# Designing a nanobody against an antibiotic biosynthesis monooxygenase

The target is an antibiotic biosynthesis monooxygenase from Rhodovarius, and the binder is a nanobody.

Target sequence, numbered from its first residue: MPVLVLVELRLKPTKRQEIMASVPAFEAATRQEAGCLAFDVMYSSTDVDLMCSVGRWKDRMSAQAHQEADHTVAMIDVALEHGTDAPRFTVVDVG

Starting nanobody, numbered sequentially along the chain, not by an antibody scheme: EVQLVESGGGVVQPGGSLRLSCVASRIPFRLISMAWYRQTPGNQRDWLATIVFEDLTVYADSVKGRFTVSRDNAKNTVYLQMNSLRPEDTALYYCRDQNREYWGQGTLVTVSS

The predicted pose of the binder on its target:
């Protein structure tokens, strides 16, 4: 069953540009993963410090493999150093 | 009101294992994403792991492969299984609902030879 994974991160204002610069490479690597149906990083139109990713995955196993991938772990490390808190995760089963 | 109580800390030798528990009360636990953090004196709390809606898990690189987060929704409990413990894992460990700013008292883990 396909799943949607939403990940929200609040950026430190002074670090926003550094994180944003790494996003295109992260998206490209993620889109090549097995089971990735779609993946985009988005920003709130009214809150410049709120970044989120939306991923559509073939199944929960693919979504879990993404969380364990080296590029994801590296991106989370960058986000933790430059964000105000850990990323917030939401998972929804979709048909 | 939501209450989070951590337990299971103790003293262990390097290479040892411990299992921490975090019990939540007064909330539909199945819908909560829970995270583990740790803190050493004079430092910020470090995020370690998150478990989302029963089965998606995410780990910080520093603990990946050594720590496992899990949950038992019938008991409103989240667990942190810590294996291959090192002296640098010595810290006060906290669980947290990802949507709240509340921190409990924590449970102390000491890894010493």
């Amino acid at each position: 069953m396909p799943v949607l994974v939403l990940v929200e991160l609040r950026l430190k204002p002074t670090k926003r540009q550094e994180i944003m610069a790494s996003v295109p490479a992260f998206e490209a690597a993620t889109r090549q993963e097995a089971g990735c149906l779609a993946f985009d990083v988005m920003y709130s139109s009214t809150d410049v410090d709120l970044m989120c990713s939306v991923g559509r995955w073939k199944d929960r196993m693919s979504a879990q493999a993404h969380q364990e991938a080296d590029h994801t772990v590296a991106m989370i490390d960058v986000a933790l150093e430059h964000g105000t808190d850990a990323p917030r995760f939401t998972v929804v089963d979709v048909g | 009101e939501v209450q989070l109580v951590e337990s299971g800390g103790g003293v262990v030798q390097p290479g040892g294992s411990l299992r921490l528990s975090c019990v939540a009360s007064r909330i539909p636990f199945r819908l909560i994403s829970m995270a583990w953090y740790r803190q050493t004196p004079g430092n910020q709390r470090d995020w370690l792991a998150t478990i989302v809606f029963e089965d998606l898990t995410v780990y910080a690189d520093s603990v990946k492969g050594r720590f496992t987060v899990s949950r038992d929704n019938a008991k409103n409990t989240v667990y942190l299984q810590m294996n291959s413990l090192r002296p640098e894992d010595t810290a006060l460990y906290y669980c947290r609902d990802q949507n709240r700013e509340y921190w409990g008292q924590g449970t102390l883990v000491t890894v010493s030879s």

Every structure and every binding outcome described here was computed, not measured.

## Across the three binding loops

The first variant carries the mutation L31->I, in CDR1. It is predicted to bind far more weakly, so the parent sequence stays as it is. L31 has no lasting contact with the target, and the model finds no reliable placement for the variant. The swap keeps both size and greasiness, and the contacts don't explain why it costs so much.

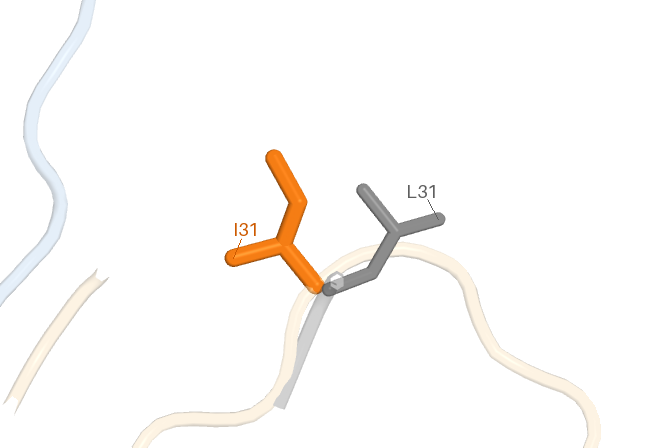
Close-up of L31->I laid onto the earlier pose, with the old side chain gray and the new one orange; target residues are blue in these views, but none is close enough to be drawn here. Each close-up shows one of several predicted models, with close polar atoms joined by dashes; the text follows the consensus of the predictions, so the two can differ.

Next comes L56->E, in CDR2. This mutation is strongly disfavored by the calculation and is dropped. In the parent sequence, L56 packs against A63 and Q67 on the target's helices and V91 on a strand. The model can't place the glutamate version dependably, so its new contacts are unknown. A likely reason is that a charged side chain is a poor substitute for a greasy one at a packed position.

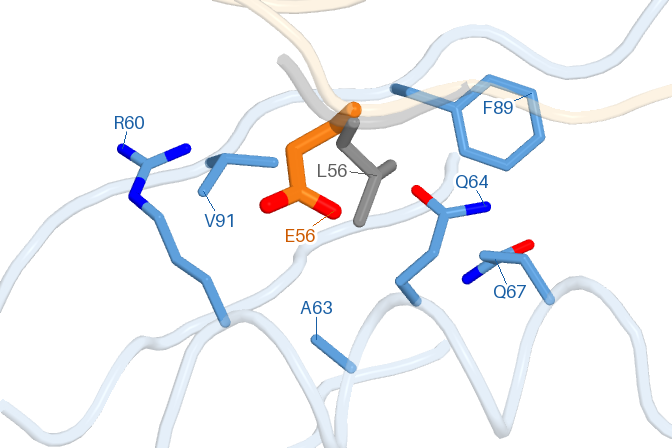
Close-up of L56->E laid onto the earlier pose, with target residues R60, A63, Q64, Q67, F89 and V91.

In CDR3, the mutation is N99->R. Predicted affinity falls, and the parent sequence is kept. N99 hydrogen-bonds to R88, on a strand of the target. Arginine puts a second positive charge where that partner sits, and repulsion probably contributes to the loss. Here too the model settles on no trustworthy pose.

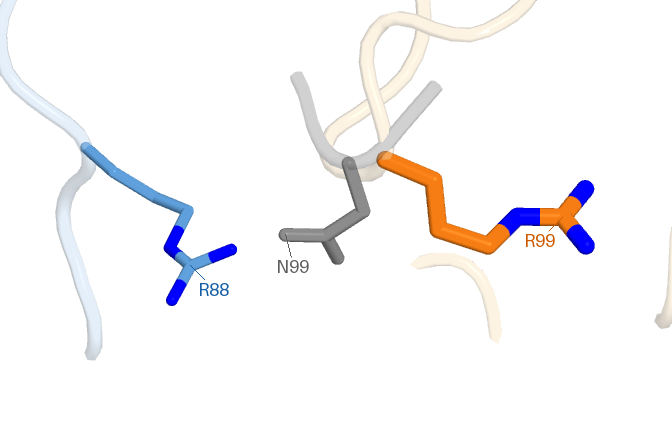
Close-up of N99->R laid onto the earlier pose, with target residue R88.

Residue 56 is changed again, this time by L56->Y. The variant is predicted to bind much better and becomes the new parent sequence. Y56 packs on Q64, Q67 and F89 of the target, where L56 touched A63, Q67 and V91. The whole pose shifts: the binder's F53 now packs on target V5 and A63, and W47 reaches P87 but leaves I76. Y37 loses its hydrogen bond to D85, and V52 its packing on V91. The larger aromatic ring probably suits this mixed surface of glutamines and phenylalanine, though the shift makes its own share hard to separate.

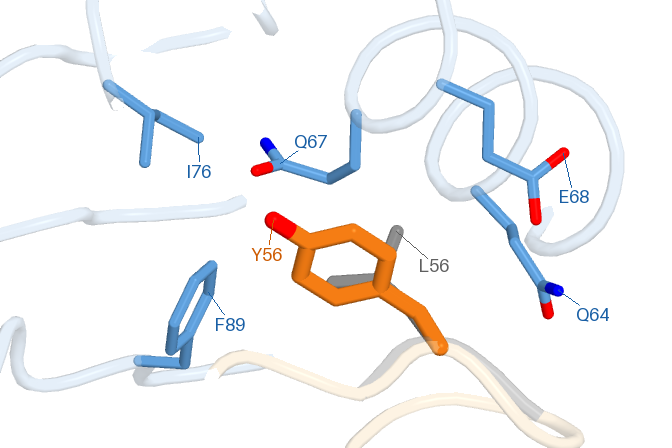
Close-up of L56->Y, with the old binder laid onto the new pose and target residues Q64, Q67, E68, I76 and F89.

Back in CDR1, the mutation is S33->P. Predicted affinity falls, and the mutation isn't carried forward. The side chain of S33 hydrogen-bonds to the backbone of target F89 and also packs on that residue. P33 keeps the packing and adds V91, but its side chain has no polar group to replace the bond, which is the likeliest cost. Contacts also disappear elsewhere: F53 with V5, the backbone of E54 with Q64, and Q98 with R88.

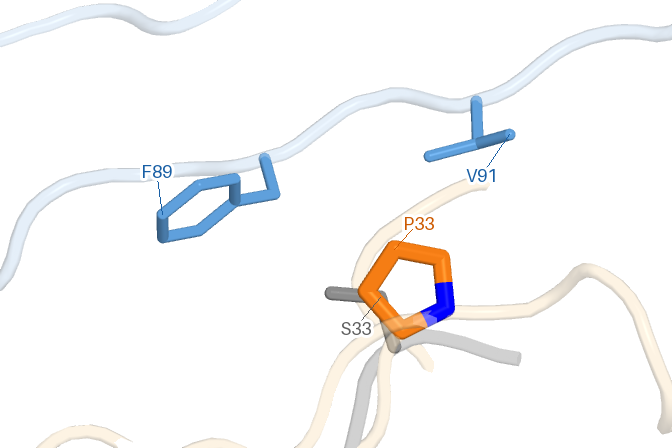
Close-up of S33->P, with target residues F89 and V91.

## Along CDR2, residues 53 to 56

With F53->N, the variant is predicted to bind worse, and the parent sequence stands. F53 packs on target V5, A63, Q64 and V91, bridging strand and helix. N53 gives that up for a hydrogen bond to R60, and the pose moves. The binder's D55 gains a salt bridge with R60 but loses its hydrogen bond to Q64, while E54 loses its backbone bond to the same glutamine. The new polar contacts apparently don't make up for the lost aromatic packing.

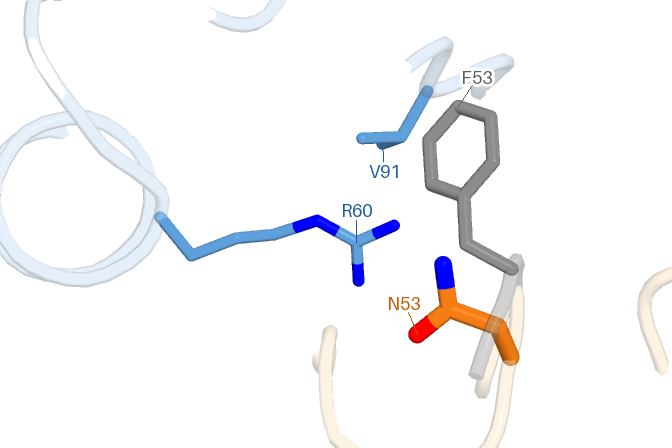
Close-up of F53->N, with the old binder laid onto the new pose and target residues R60 and V91.

D55->G is also disfavored by the calculation and goes no further. D55 hydrogen-bonds to target Q64 through both its backbone and its side chain, although its negative charge lies near that of E68. Glycine removes this charge clash, but it has no side chain to bond with and makes only slight contact with Q64. The binder's N99 also loses its bond to R88. The hydrogen bonds to Q64 seem to be worth more than relief from E68.

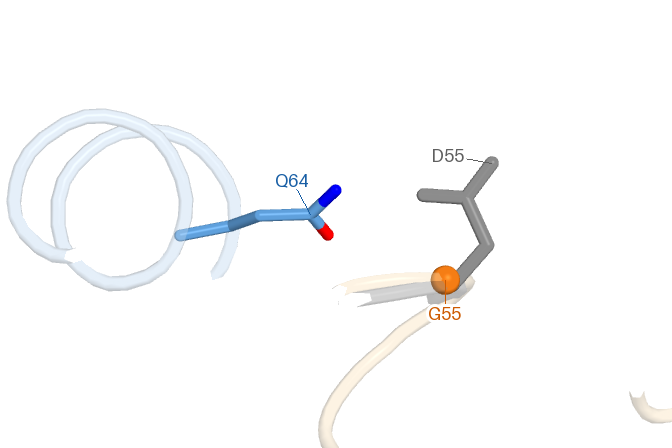
Close-up of D55->G, with target residue Q64.

The next mutation, Y56->W, exchanges one aromatic side chain for another. It is predicted to bind more weakly, and tyrosine stays. W56 still packs on target Q64, Q67 and F89, and adds I76. In CDR3, E101 forms a salt bridge with R88, but R96 comes near the same positive charge, and N99 trades its bonds to R88 and the backbone of F89 for one to the backbone of V91. D61 loses a bond to the backbone of H82. These mixed changes don't clearly account for the result; tryptophan's extra bulk may be part of it.

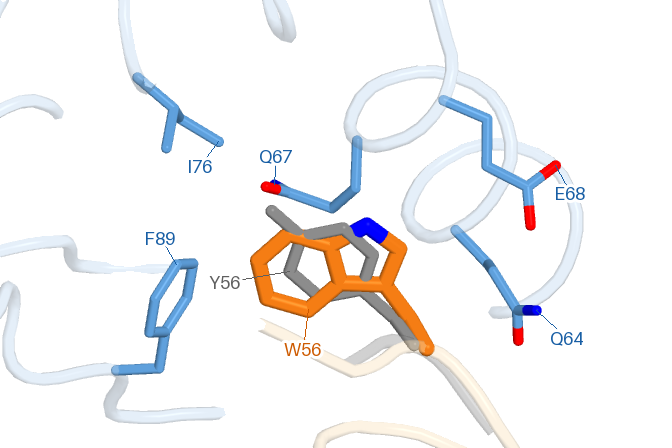
Close-up of Y56->W, with target residues Q64, Q67, E68, I76 and F89.

## CDR3 and the middle of CDR2

Q98->K, in CDR3, brings a large drop in predicted affinity, so glutamine remains. The side chain of Q98 hydrogen-bonds to the backbone of target P87 and F89 and packs on R88 between them. Lysine would set a positive charge beside that arginine, a probable source of repulsion. The model offers no dependable pose, so what K98 touches can't be said.

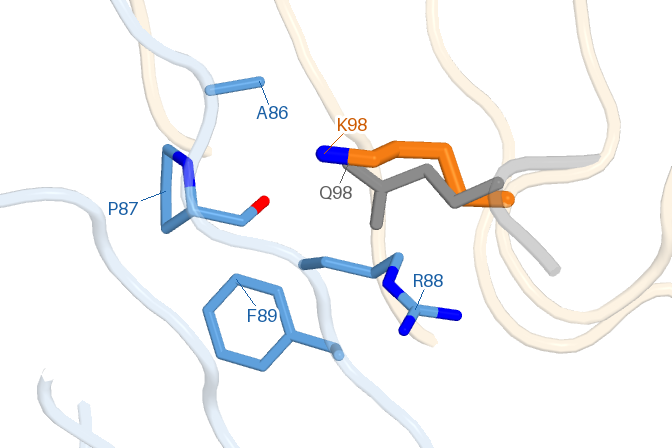
Close-up of Q98->K laid onto the earlier pose, with target residues A86, P87, R88 and F89.

At residue 56, the mutation is now Y56->G. The variant is predicted to bind far worse, and it is set aside. Glycine has no side chain with which to replace the tyrosine's packing on target Q64, Q67 and F89. That absence is a plausible cause, though the model no longer places the binder with any confidence.

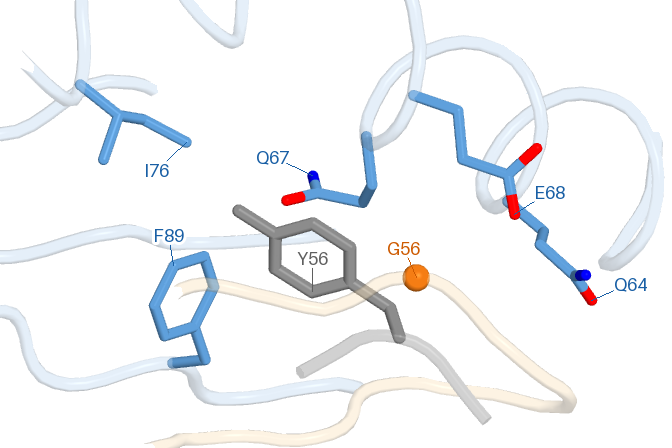
Close-up of Y56->G, with target residues Q64, Q67, E68, I76 and F89.

Y56->D puts an acid at the same position. It, too, is strongly disfavored by the calculation, and the parent sequence is unchanged. The same three packing contacts are at stake, and again no reliable pose emerges. Aspartate is small and charged, so it probably can't do the work of a broad aromatic ring; glutamate fared just as poorly here in the earlier parent.

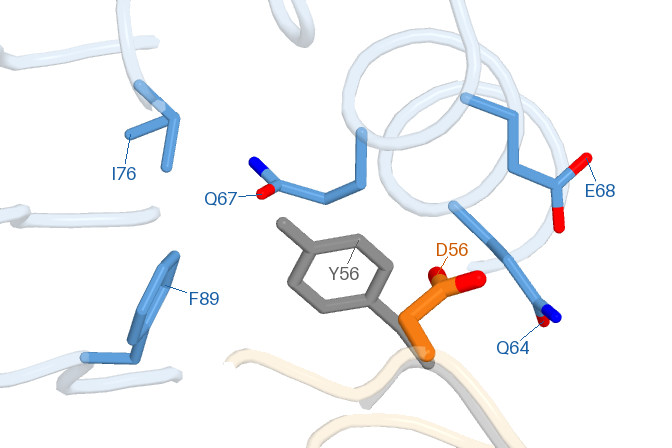
Close-up of Y56->D, with target residues Q64, Q67, E68, I76 and F89.

Two residues further along CDR2, the mutation is V58->L. Predicted affinity rises, and this variant becomes the parent sequence. V58 makes only loose contact with target I76, L80, P87 and F89. L58 packs firmly on I76 and L80, both on helices, and the longer greasy side chain probably fills this spot better. Around it, I32 gains packing on R60 and the backbone of Q98 a hydrogen bond to R88, while R96 comes close to R88's like charge. W47 loses P87, Y56 loses F89, and the side chain of Q98 loses its bond to the backbone of P87.

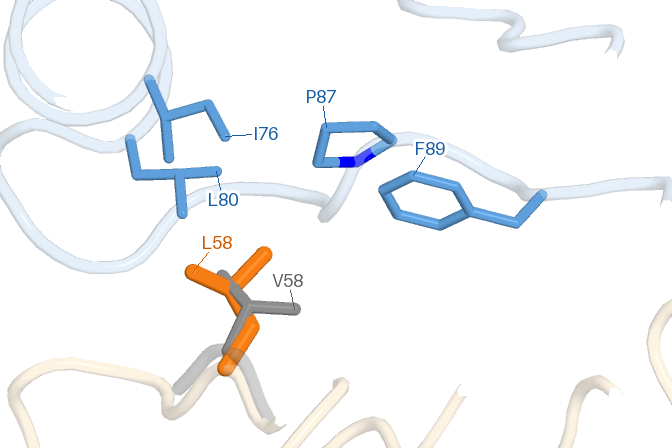
Close-up of V58->L, with target residues I76, L80, P87 and F89.

## CDR1 and residue 58

S33->P is now tried in the new parent. Once more it is predicted to bind worse, and serine is retained. The side-chain hydrogen bond to the backbone of target F89 disappears, leaving P33 only packed on that residue. L31 picks up R60 and N99 bonds to T90, but I32 loses its packing on R60 and V91, and E54 its backbone bond to Q64. The lost serine bond is the likely common thread with the first attempt.

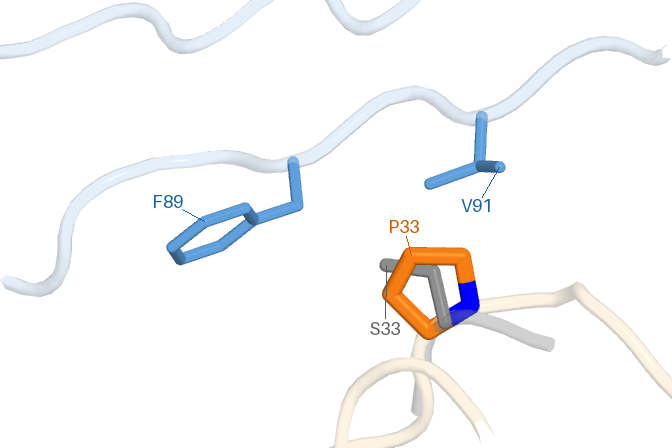
Close-up of S33->P in the newer parent, with target residues F89 and V91.

L58->I follows, and the calculation disfavors it; leucine stays. I58 packs on the same two target residues, I76 and L80, so the difference doesn't lie in which partners it has. Isoleucine matches leucine in size but branches closer to the backbone, as valine does, and that shape may suit the site less well. Other contacts change too: S33 loses its bond to the backbone of F89, while Q98 and N99 gain bonds to the neighboring strand and loop.

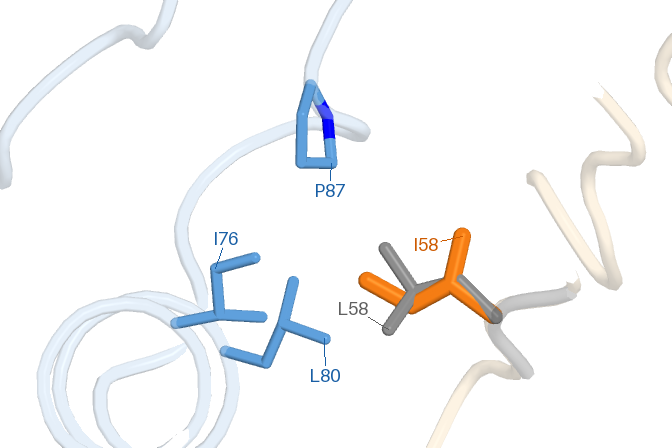
Close-up of L58->I, with target residues I76, L80 and P87.

## CDR3 beside R88, with CDR1 and CDR2

Q98->D lowers predicted affinity, and the parent sequence is kept. Q98 hydrogen-bonds through its backbone to target R88 and packs on it. D98 keeps only the packing, and the model shows no salt bridge despite the opposite charges. S33 also loses its bond to the backbone of F89, while Y56 gains packing on E68. Losing those hydrogen bonds probably outweighs any attraction between aspartate and arginine.

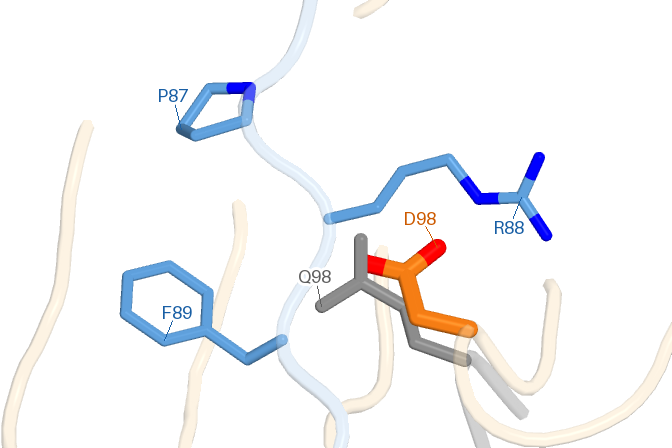
Close-up of Q98->D, with target residues P87, R88 and F89.

With R96->L, predicted affinity is essentially unchanged, and the mutation isn't adopted. R96 contributes only a positive charge close to that of target R88. L96 removes the clash but touches nothing steadily, so there is little sign that this side chain earns its place either way.

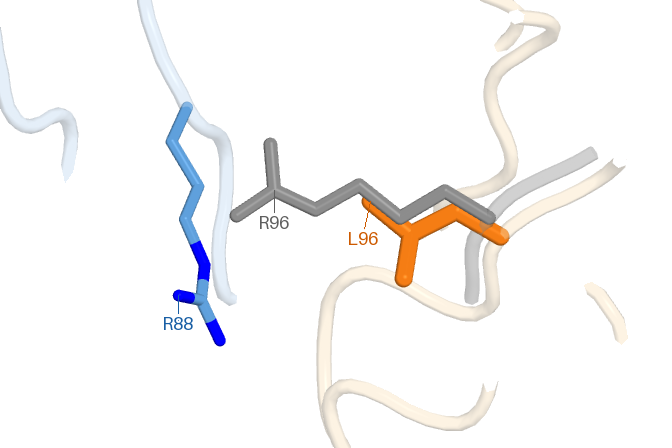
Close-up of R96->L, with target residue R88.

S33->M is predicted to bind far more weakly, and serine remains. M33 barely reaches target F89 and has lost the hydrogen bond to its backbone. The pose shifts, I32 comes away from R60 and V91, and N99 swaps packing on T90 for a hydrogen bond to it. A long, nonpolar side chain is probably a poor replacement for a small, polar one here.

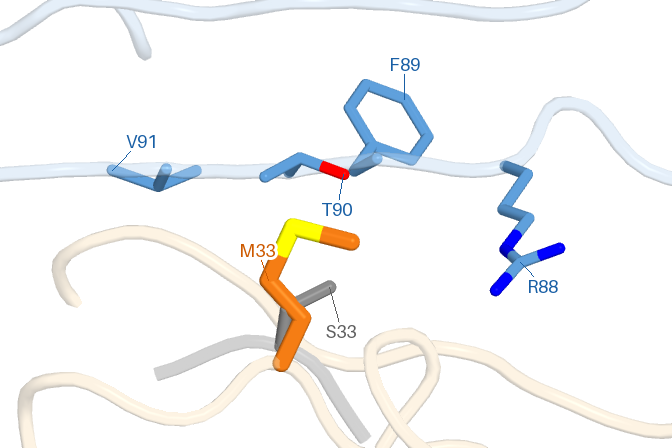
Close-up of S33->M, with target residues R88, F89, T90 and V91.

R96->T returns to CDR3. It is strongly disfavored by the calculation, and arginine stays. Like L96, T96 escapes the like charge of target R88 and makes no steady contact, yet the two variants fare very differently. I32 loses R60 and V91 and E54 its backbone bond to Q64, while Y56 gains F89 and Q98 gains T90. Those losses may matter, but the contacts at residue 96 itself don't explain the result.

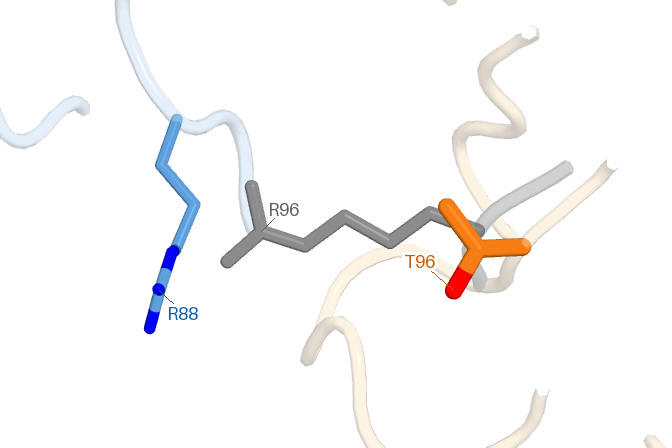
Close-up of R96->T, with target residue R88.

L58->M leaves predicted affinity about level, and leucine is kept. M58 packs on target P87 and F89 instead of I76 and L80, while Y56 gains packing on E68. Both side chains are long, flexible and greasy, which may be why either serves.

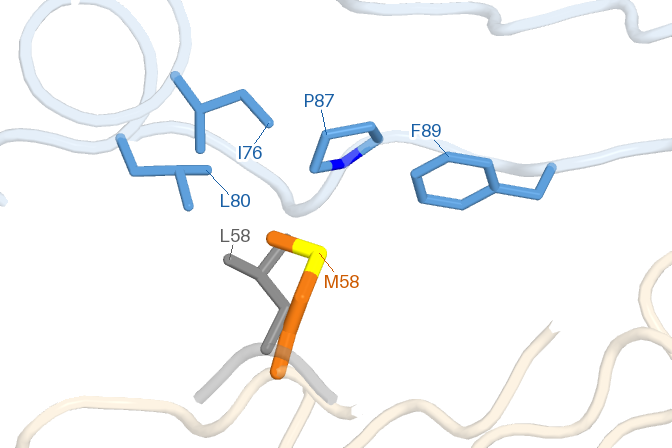
Close-up of L58->M, with target residues I76, L80, P87 and F89.

The best design overall is therefore the starting nanobody with L56->Y and V58->L, and its predicted affinity is far above that of the start.

Final nanobody: EVQLVESGGGVVQPGGSLRLSCVASRIPFRLISMAWYRQTPGNQRDWLATIVFEDYTLYADSVKGRFTVSRDNAKNTVYLQMNSLRPEDTALYYCRDQNREYWGQGTLVTVSS

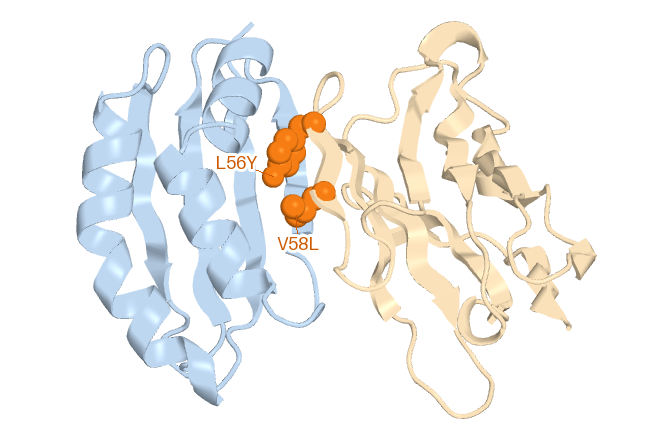
The whole final complex, with the target pale blue, the binder pale orange and the side chains that differ from the start shown as orange spheres.

## What this target wants from a binder

The predictions favor a CDR2 that packs across the target's helices and its neighboring strand. Residue 56 should be tyrosine: leucine, tryptophan, glycine and acids all come out worse, the last two kinds by a wide margin. Residue 58 wants a long, greasy side chain, with leucine and methionine about equal and the branched valine and isoleucine behind. F53 is best left aromatic, since asparagine loses its packing, and D55 is best left able to hydrogen-bond to Q64.

In CDR1, residue 33 should be small and polar, to bond with the backbone of F89; proline and methionine both fail to replace serine. L31 also appears sensitive, for reasons the contacts don't show.

In CDR3, the positive charge of R88 sets the terms. Adding lysine at 98 or arginine at 99 is disfavored, and an acid at 98 doesn't help either, so a neutral, hydrogen-bonding glutamine looks best there. Residue 96 remains unclear, as leucine is tolerated and threonine is not. E101 forms a salt bridge with R88 in the final model, but no variant tests it.